# A minibinder against 60S ribosomal L26

The target was 60S ribosomal L26 from Opisthokonta.

Target sequence: MKFNKNISSSRRKQRKAHFTANPSERRIRMSSTLSKELRTKYGFRSFPIRTNDKVTVIAGKFKNKSGTVVQVRRKDYKVYVDCCEGLRRNGKKKYIGIDASNLRIDEFYMEEGRDKIIEKKMN

Starting binder sequence: DIKLLMEFKVLPRIFQKRYSKRRTLRVIRYQLRDLKEIKISSSTRRRIRSLLNELRSLVRSGKASKRTIKRYYRKMIRVFERALNQ

Co-folded model of the target and the binder:
């Protein structure tokens, strides 16, 4: 139900864009804040999160835990970090999905290609 | 670990665009810290440390131009890449 034409259209448009975003748009939407060191080095405040980045959880159940990104699932906008585990009923461990906004990147995983993407953002 | 090498390649472009003496000195301090932890030969570590310290001194004294900074990072890249190919 639409409430305010301008506000409702903007919110409805944002929700539609969120759920219909292509992989490239979802990558950008899945951005995390950078640590102070990284902000000092690179001059921007956030960056799309990637598998193998080292991160710290800044909110939620696992707040202040640090780990390495195991998986980024763009399908459901979830990030899995090796320090964020839960137990299934059968006692087996599983990773708990974390929103990118609740993570801080402490170190970039550096490989060819990523350096170019980082340079492009700096321009 | 290629993190430091990639920083040597990328960060001079930041310094060309948005140079700051204070920011540059902080970055060099981070890089000197990181240099202690990477697994390379002692001779390579000393050479890169010497270049970083020379650059830091030039930046502190106001004698480092953007071109000077770029030149020092290029030297460090060459030293680092040679060591990784050994």
């Amino acid at each position: 139900m639409k409430f305010n034409k301008n506000i409702s259209s903007s919110r409805r448009k944002q929700r539609k864009a969120h759920f219909t975003a292509n992989p490239s748009e979802r990558r950008i939407r899945m951005s995390s804040t950078l640590s102070k060191e990284l902000r000092t080095k690179y001059g921007f405040r956030s960056f799309p999160i990637r598998t193998n980045d080292k991160v710290t959880v800044i909110a939620g159940k696992f707040k202040n835990k640090s780990g390495t990104v195991v998986q980024v699932r763009r399908k459901d906008y979830k990030v899995y970090v090796d320090c964020c585990e839960g137990l299934r009923r059968n006692g087996k461990k599983k990773y708990i999905g974390i929103d990118a906004s609740n993570l801080r990147i402490d170190e970039f995983y550096m490989e060819e290609g990523r350096d170019k993407i980082i340079e492009k953002k700096m321009n | 670990d290629i993190k430091l090498l990639m920083e040597f390649k990328v960060l001079p472009r930041i310094f060309q665009k948005r140079y700051s003496k204070r920011r540059t000195l902080r970055v060099i301090r981070y890089q000197l810290r990181d240099l202690k932890e990477i697994k390379i030969s002692s001779s390579t570590r000393r050479r890169i440390r010497s270049l970083l310290n020379e650059l830091r001194s030039l930046v502190r004294s106001g004698k480092a131009s953007k071109r000077t900074i770029k030149r020092y990072y290029r030297k460090m890249i060459r030293v680092f890449e040679r060591a990784l190919n050994q």

All structures and outcomes here were predicted by computation, and none was tested experimentally.

## Trial 1: arginine in place of Val10

Carrying arginine in place of Val10, the binder was predicted to bind more weakly than the template, the best design so far and here the starting sequence. Val10, in the binder's first helix, had packed against the target's Tyr42, Glu119 and Met122. With arginine, no reliable binding arrangement emerged. A long, charged side chain probably suited this partly nonpolar site poorly, despite the glutamate nearby.

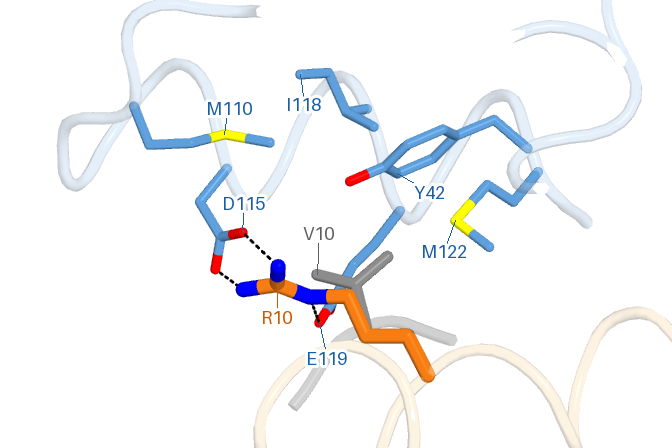
Arginine (orange) in place of Val10 (gray), with target residues in blue, including Tyr42, Glu119 and Met122. The close-ups each come from a single predicted structure, whose polar contacts are dashed; the text goes by what most predictions agree on, which may be fewer bonds.

## Trial 2: tryptophan in place of Glu7, leucine in place of Arg18

Predicted binding by the variant with tryptophan in place of Glu7 and leucine in place of Arg18 trailed far behind that of the template, and its position on the target was uncertain. Glu7, in the first helix, had packed against the target's Lys41 and formed a salt bridge with it, while Arg18, in a loop, only grazed the target's Gly43. Losing the salt bridge seemed the likelier cause, though the replacements were not separated.

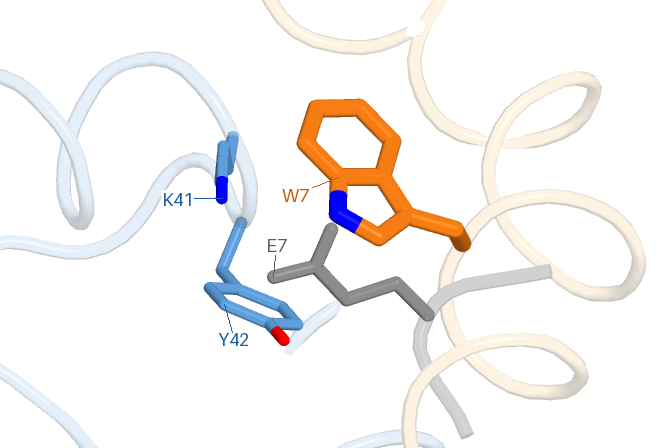
Tryptophan in place of Glu7, near the target's Lys41 and Tyr42.

## Trial 3: phenylalanine in place of Arg18

There was reason to expect that phenylalanine in place of Arg18 made binding neither stronger nor weaker. The ring found no lasting contact, although the binder's Lys3 gained packing against the target's Glu107. The template was retained. Since Arg18 appeared dispensable, suspicion for the preceding result fell further on the replacement of Glu7.

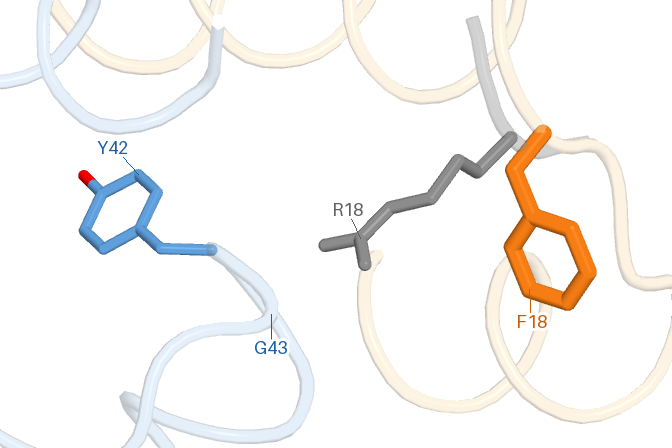
Phenylalanine in place of Arg18, with the target's Tyr42 and Gly43.

## Trial 4: isoleucine in place of Lys3

Introducing isoleucine in place of Lys3 was expected to make binding much weaker. Lys3, early in the first helix, had formed a salt bridge with Glu107 on a target strand, while lying near the like charge of the target's Lys41. Isoleucine removed attraction and repulsion together, and the complex could no longer be modelled with confidence. A long, polar side chain apparently suited these charged surroundings better.

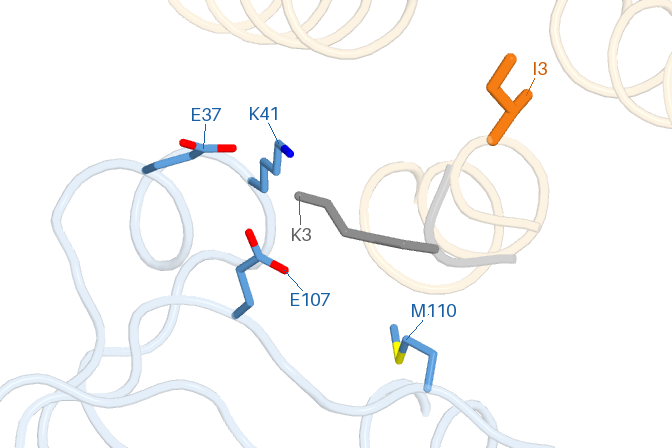
Isoleucine in place of Lys3, laid onto the template's pose near the target's Lys41 and Glu107.

## Trial 5: phenylalanine in place of Ile14

Taken alone, the variant with phenylalanine in place of Ile14 seemed likely, as modelled, to bind more tightly than the template. Ile14, in the loop after the first helix, had packed against the target's Tyr42 and Met122. Phenylalanine kept these contacts and reached the target's Gly43 and Asn123, suggesting that the broader ring covered more surface. The binder's Lys3 also gained packing on the target's Glu107, while Val10 lost touch with the target's Tyr42. This variant became the template.

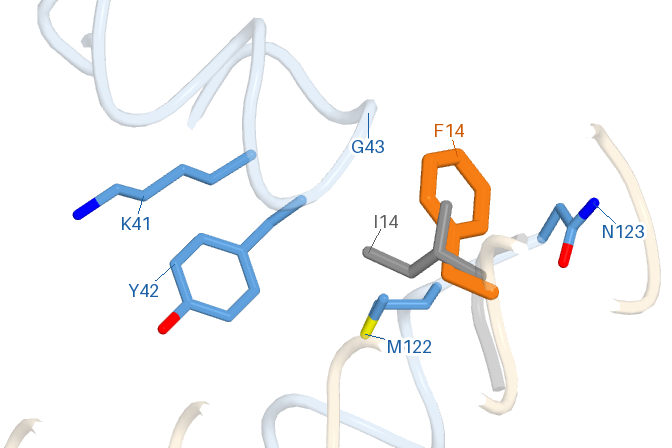
Phenylalanine in place of Ile14, among the target's Tyr42, Gly43, Met122 and Asn123.

## Trial 6: phenylalanine in place of Leu11, alanine in place of Pro12

The variant with phenylalanine in place of Leu11 and alanine in place of Pro12 looked, in prediction, like a better binder than the template. Both positions lay in the first helix. Leu11 had rested on the target's Lys41 and Tyr42, and phenylalanine extended this to Met122. Neither residue at position 12 contacted the target steadily, but alanine generally suits a helix better than proline. Either replacement could have helped, and both were carried forward.

Nearby, the binder's Arg13 gained a salt bridge to the target's Asp115, Phe14 met the target's Glu119, and Val10 exchanged that glutamate for the target's Tyr42. Lys3 lost its bridge to the target's Glu107, so that bond alone might not explain trial 4.

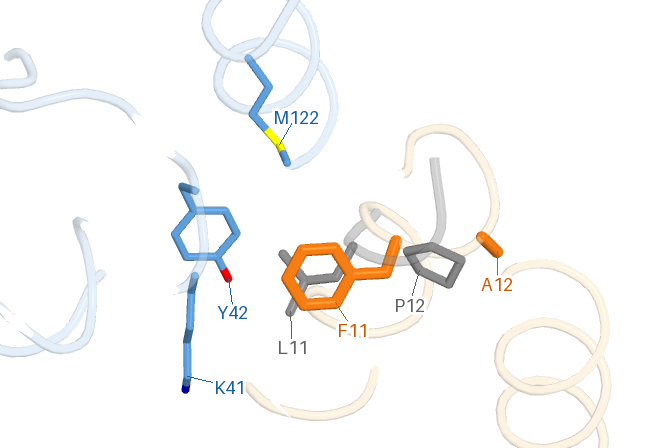
Phenylalanine in place of Leu11 and alanine in place of Pro12, with the target's Lys41, Tyr42 and Met122.

## Trial 7: asparagine in place of Arg33 and Asp34

Carrying asparagine in place of both Arg33 and Asp34, the binder was predicted to be stronger than the template. These second-helix residues had each faced mixed charges on the target: Arg33 paired with Glu37 but lay near Lys41, and Asp34 paired with Lys41 but lay near Glu37. Asn33 made no steady contact, whereas Asn34 hydrogen-bonded to both target residues. A neutral amide, able to donate and accept hydrogen bonds, plausibly served both without repulsion.

The binder's Lys3 also regained its bridge to the target's Glu107 and left the vicinity of Lys41, and Glu7 gained a hydrogen bond to the target's Tyr42. Both replacements entered the template.

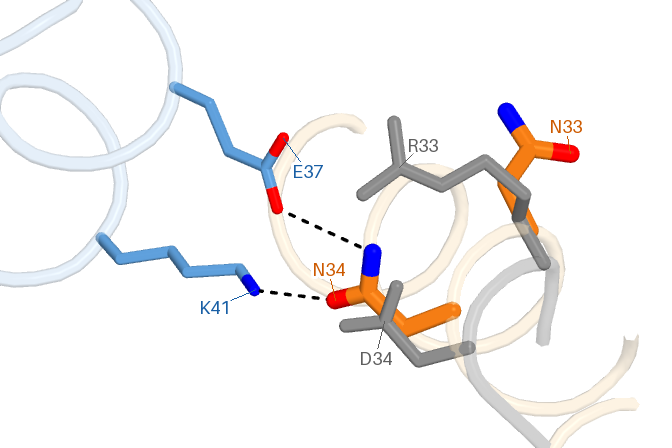
Asparagine in place of Arg33 and Asp34, with the target's Glu37 and Lys41.

## Trial 8: histidine in place of Phe14

Computed binding by the variant with histidine in place of Phe14 resembled that of the template. Phenylalanine had packed against the target's Glu119, Met122 and Asn123, while histidine kept only Met122. A flat ring against the methionine may have been what mattered most. Phe14 stayed.

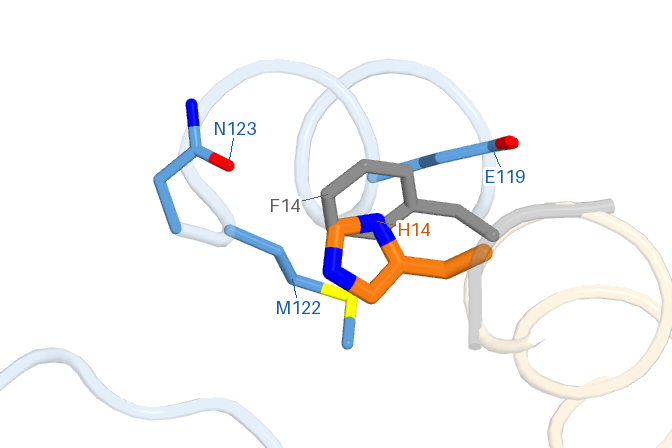
Histidine in place of Phe14, beside the target's Glu119, Met122 and Asn123.

## Trial 9: asparagine in place of Arg13

There was reason to expect that asparagine in place of Arg13 made binding weaker. From the first helix, arginine had formed salt bridges with the target's Asp115 and Glu119. Asparagine packed against Glu119 and hydrogen-bonded to it but missed Asp115. The binder's Val10 gained contact with that glutamate as Phe14 lost it, and Glu7 lost its bond to the target's Tyr42. The acidic patch probably favored arginine's charge and reach.

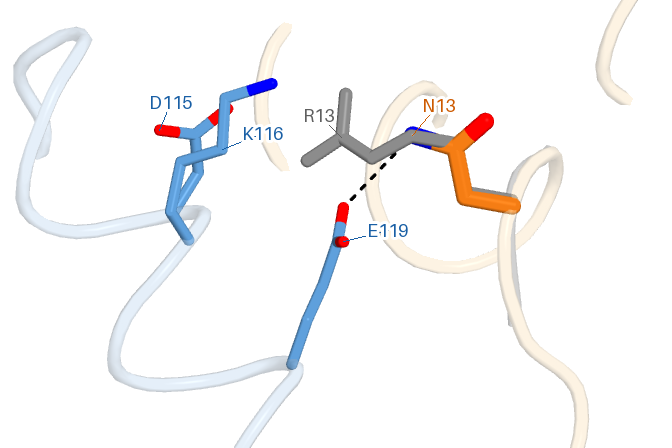
Asparagine in place of Arg13, with the target's Asp115, Lys116 and Glu119.

## Trial 10: phenylalanine in place of Tyr30

Putting phenylalanine in place of Tyr30 was expected to weaken binding. Either ring, projecting from the second helix, packed against the target's Glu37, Thr40 and Lys41, so the contacts did not explain the difference. The tyrosine hydroxyl may simply have suited the polar surroundings.

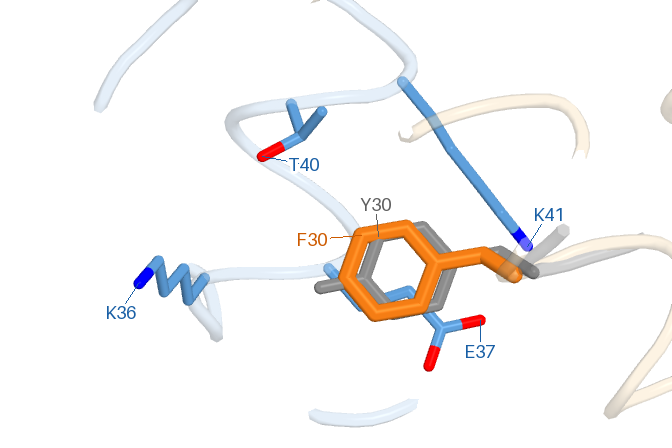
Phenylalanine in place of Tyr30, against the target's Glu37, Thr40 and Lys41.

## Trial 11: arginine in place of Asn33

Taken alone, the variant with arginine in place of Asn33 was predicted to bind more tightly than the template, and it became the new one. Neither side chain contacted the target steadily, leaving no direct explanation. Elsewhere, the binder's Arg23 gained a hydrogen bond to the backbone of the target's Asn123, and Tyr19 lost one to the backbone of the target's Lys41. Because this restored the original arginine, the gain in trial 7 could now be traced to Asn34.

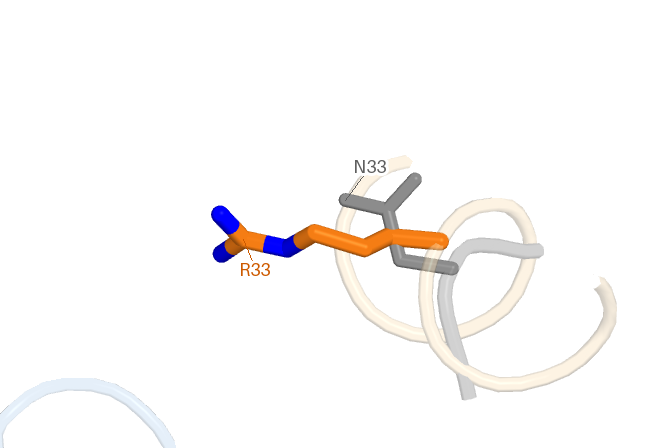
Arginine in place of Asn33, with no target residue close enough to be drawn.

## Trial 12: methionine in place of Gln31

The variant with methionine in place of Gln31 looked like a far worse binder than the template in the prediction, which gave no dependable placement. Gln31, in the second helix, had only brushed the target's Lys41. So marginal a contact did not account for so large an effect.

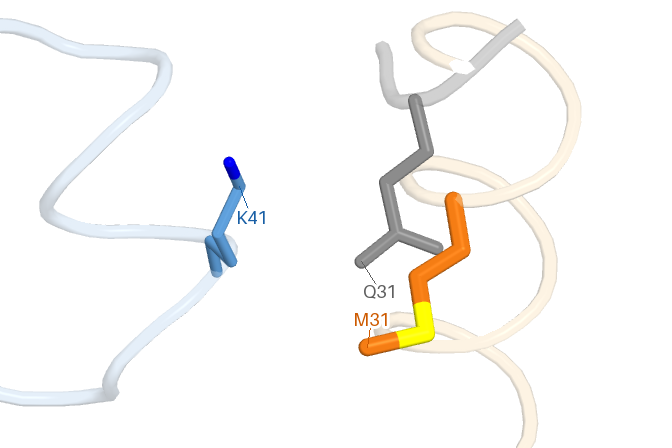
Methionine in place of Gln31, near the target's Lys41.

## Trial 13: phenylalanine in place of Glu7

Carrying phenylalanine in place of Glu7, the binder was predicted to be far weaker than the template, with no convincing fit to the target. Like tryptophan earlier, the ring could not reproduce the salt bridge to the target's Lys41. This time the replacement stood alone, showing that position 7 itself was sensitive, probably to lost charge, added bulk or both.

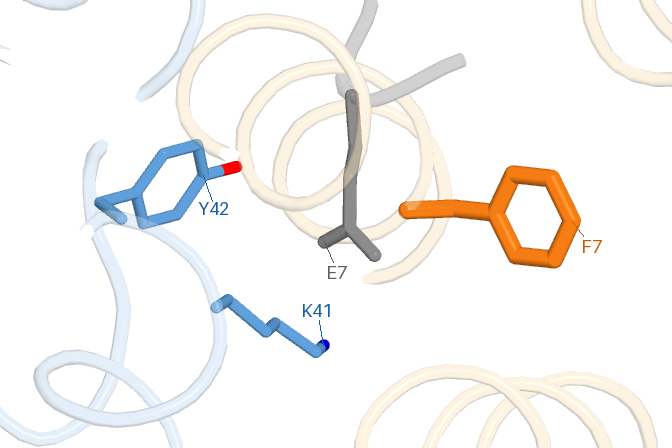
Phenylalanine in place of Glu7, laid onto the template's pose beside the target's Lys41 and Tyr42.

## Trial 14: leucine in place of Phe14, valine in place of Asn34

Modelled binding by the variant with leucine in place of Phe14 and valine in place of Asn34 fell far below that of the template, and no arrangement was well supported. Phe14 had packed on the target's Glu119 and Met122, and Asn34 had hydrogen-bonded to the target's Glu37. Leucine lacks the ring, while valine lacks the amide and is poorly suited to helices. Their contributions could not be separated.

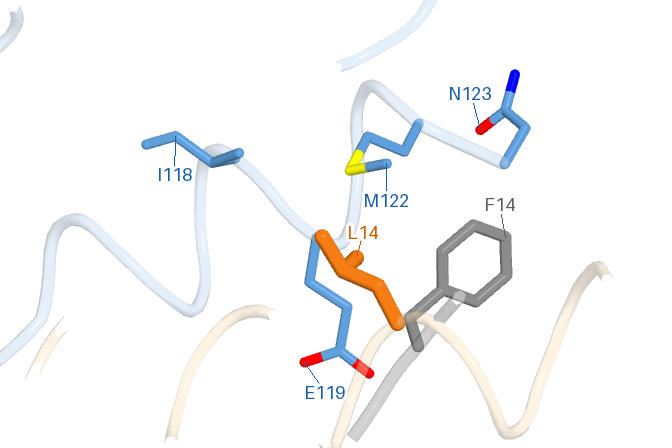
Leucine in place of Phe14, near the target's Glu119, Met122 and Asn123.

## Trial 15: glutamine in place of Phe11

There was reason to expect that glutamine in place of Phe11 made binding much weaker. The ring had packed against the target's Lys41, Tyr42 and Met122, and without it the binder's placement became doubtful. Since leucine had also been accommodated here, the site appeared to need a sizable nonpolar side chain.

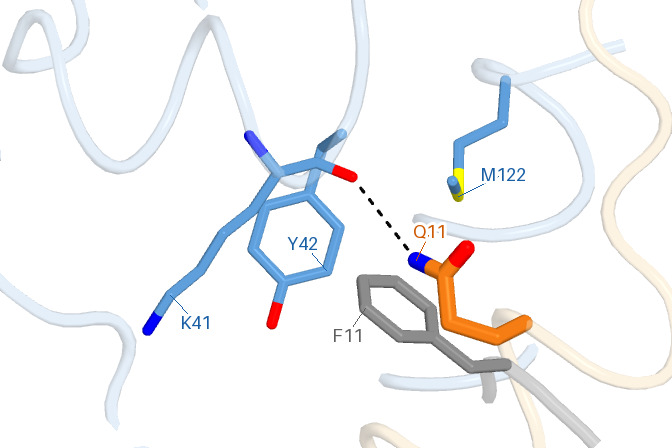
Glutamine in place of Phe11, with the target's Lys41, Tyr42 and Met122.

## Trial 16: lysine in place of Arg26, asparagine in place of Val27

Introducing lysine in place of Arg26 and asparagine in place of Val27 was expected to weaken binding greatly, and no trustworthy complex resulted. In the second helix, Arg26 had only skimmed the target's Thr40, whereas Val27 had packed against Thr40 and Lys41. Lysine preserved the charge, so making position 27 polar seemed the more probable cause, though neither replacement was tried alone.

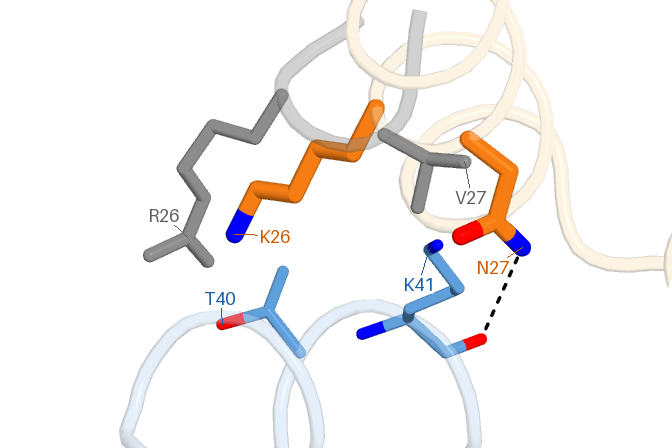
Lysine in place of Arg26 and asparagine in place of Val27, near the target's Thr40 and Lys41.

## Trial 17: arginine in place of Tyr30

Taken alone, the variant with arginine in place of Tyr30 was predicted to bind far less tightly than the template, with no settled position. Arginine might have paired with the target's Glu37, but it gave up the ring's packing and brought positive charge near the target's Lys41. Together with the milder loss for phenylalanine, this suggested that the ring mattered most and the hydroxyl added to it.

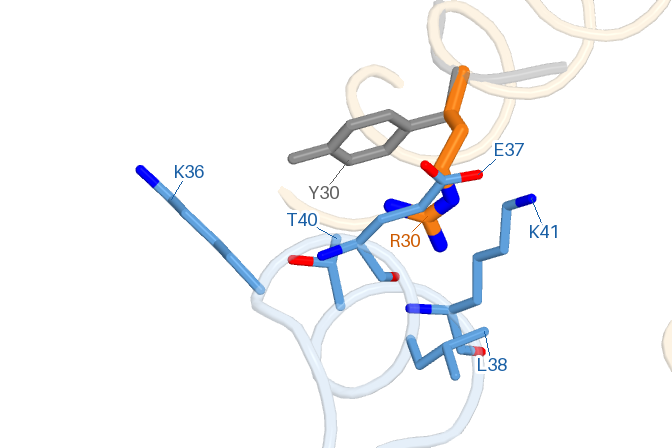
Arginine in place of Tyr30, laid onto the template's pose near the target's Glu37, Thr40 and Lys41.

## The best design and the target's preferences

The best design came from trial 11. It carried phenylalanine in place of Leu11 and Ile14, alanine in place of Pro12 and asparagine in place of Asp34. Its interface was modelled with confidence, and it was predicted to bind far better than the starting design.

Final binder sequence: DIKLLMEFKVFARFFQKRYSKRRTLRVIRYQLRNLKEIKISSSTRRRIRSLLNELRSLVRSGKASKRTIKRYYRKMIRVFERALNQ

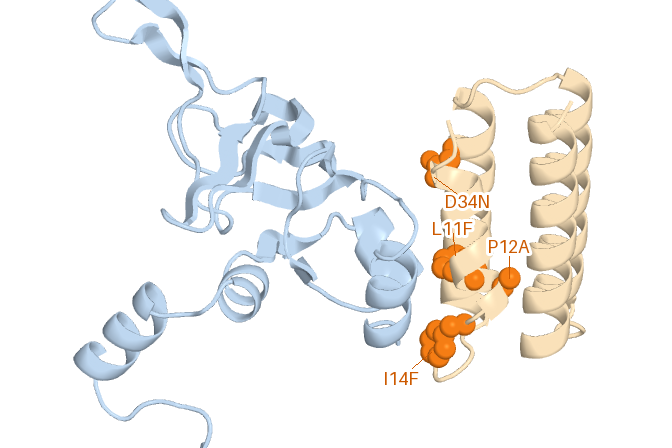
The final complex, with the target in pale blue, the binder in pale orange and side chains that differ from the start as orange spheres.

The predictions favored nonpolar packing around the target's Lys41, Tyr42 and Met122, supplied by valine at binder position 10, phenylalanine at 11 and a ring at 14, either phenylalanine or histidine. Around this they favored complementary charges: the binder's Lys3 toward the target's Glu107, Glu7 toward Lys41, and Arg13 toward Asp115 and Glu119. Along the target helix bearing Glu37, Thr40 and Lys41, they favored the binder's Val27 and Tyr30 for packing and a neutral amide at 34 beside the mixed charges. Arg33 and Gln31 were preferred for reasons the contacts left unclear, while position 18 tolerated change.

The predictions argued against charged or polar residues at the binder's packing positions 10, 11 and probably 27, against giving up the ring or hydroxyl of Tyr30, and against trading the charges at 3, 7 and 13 for the uncharged side chains tried there.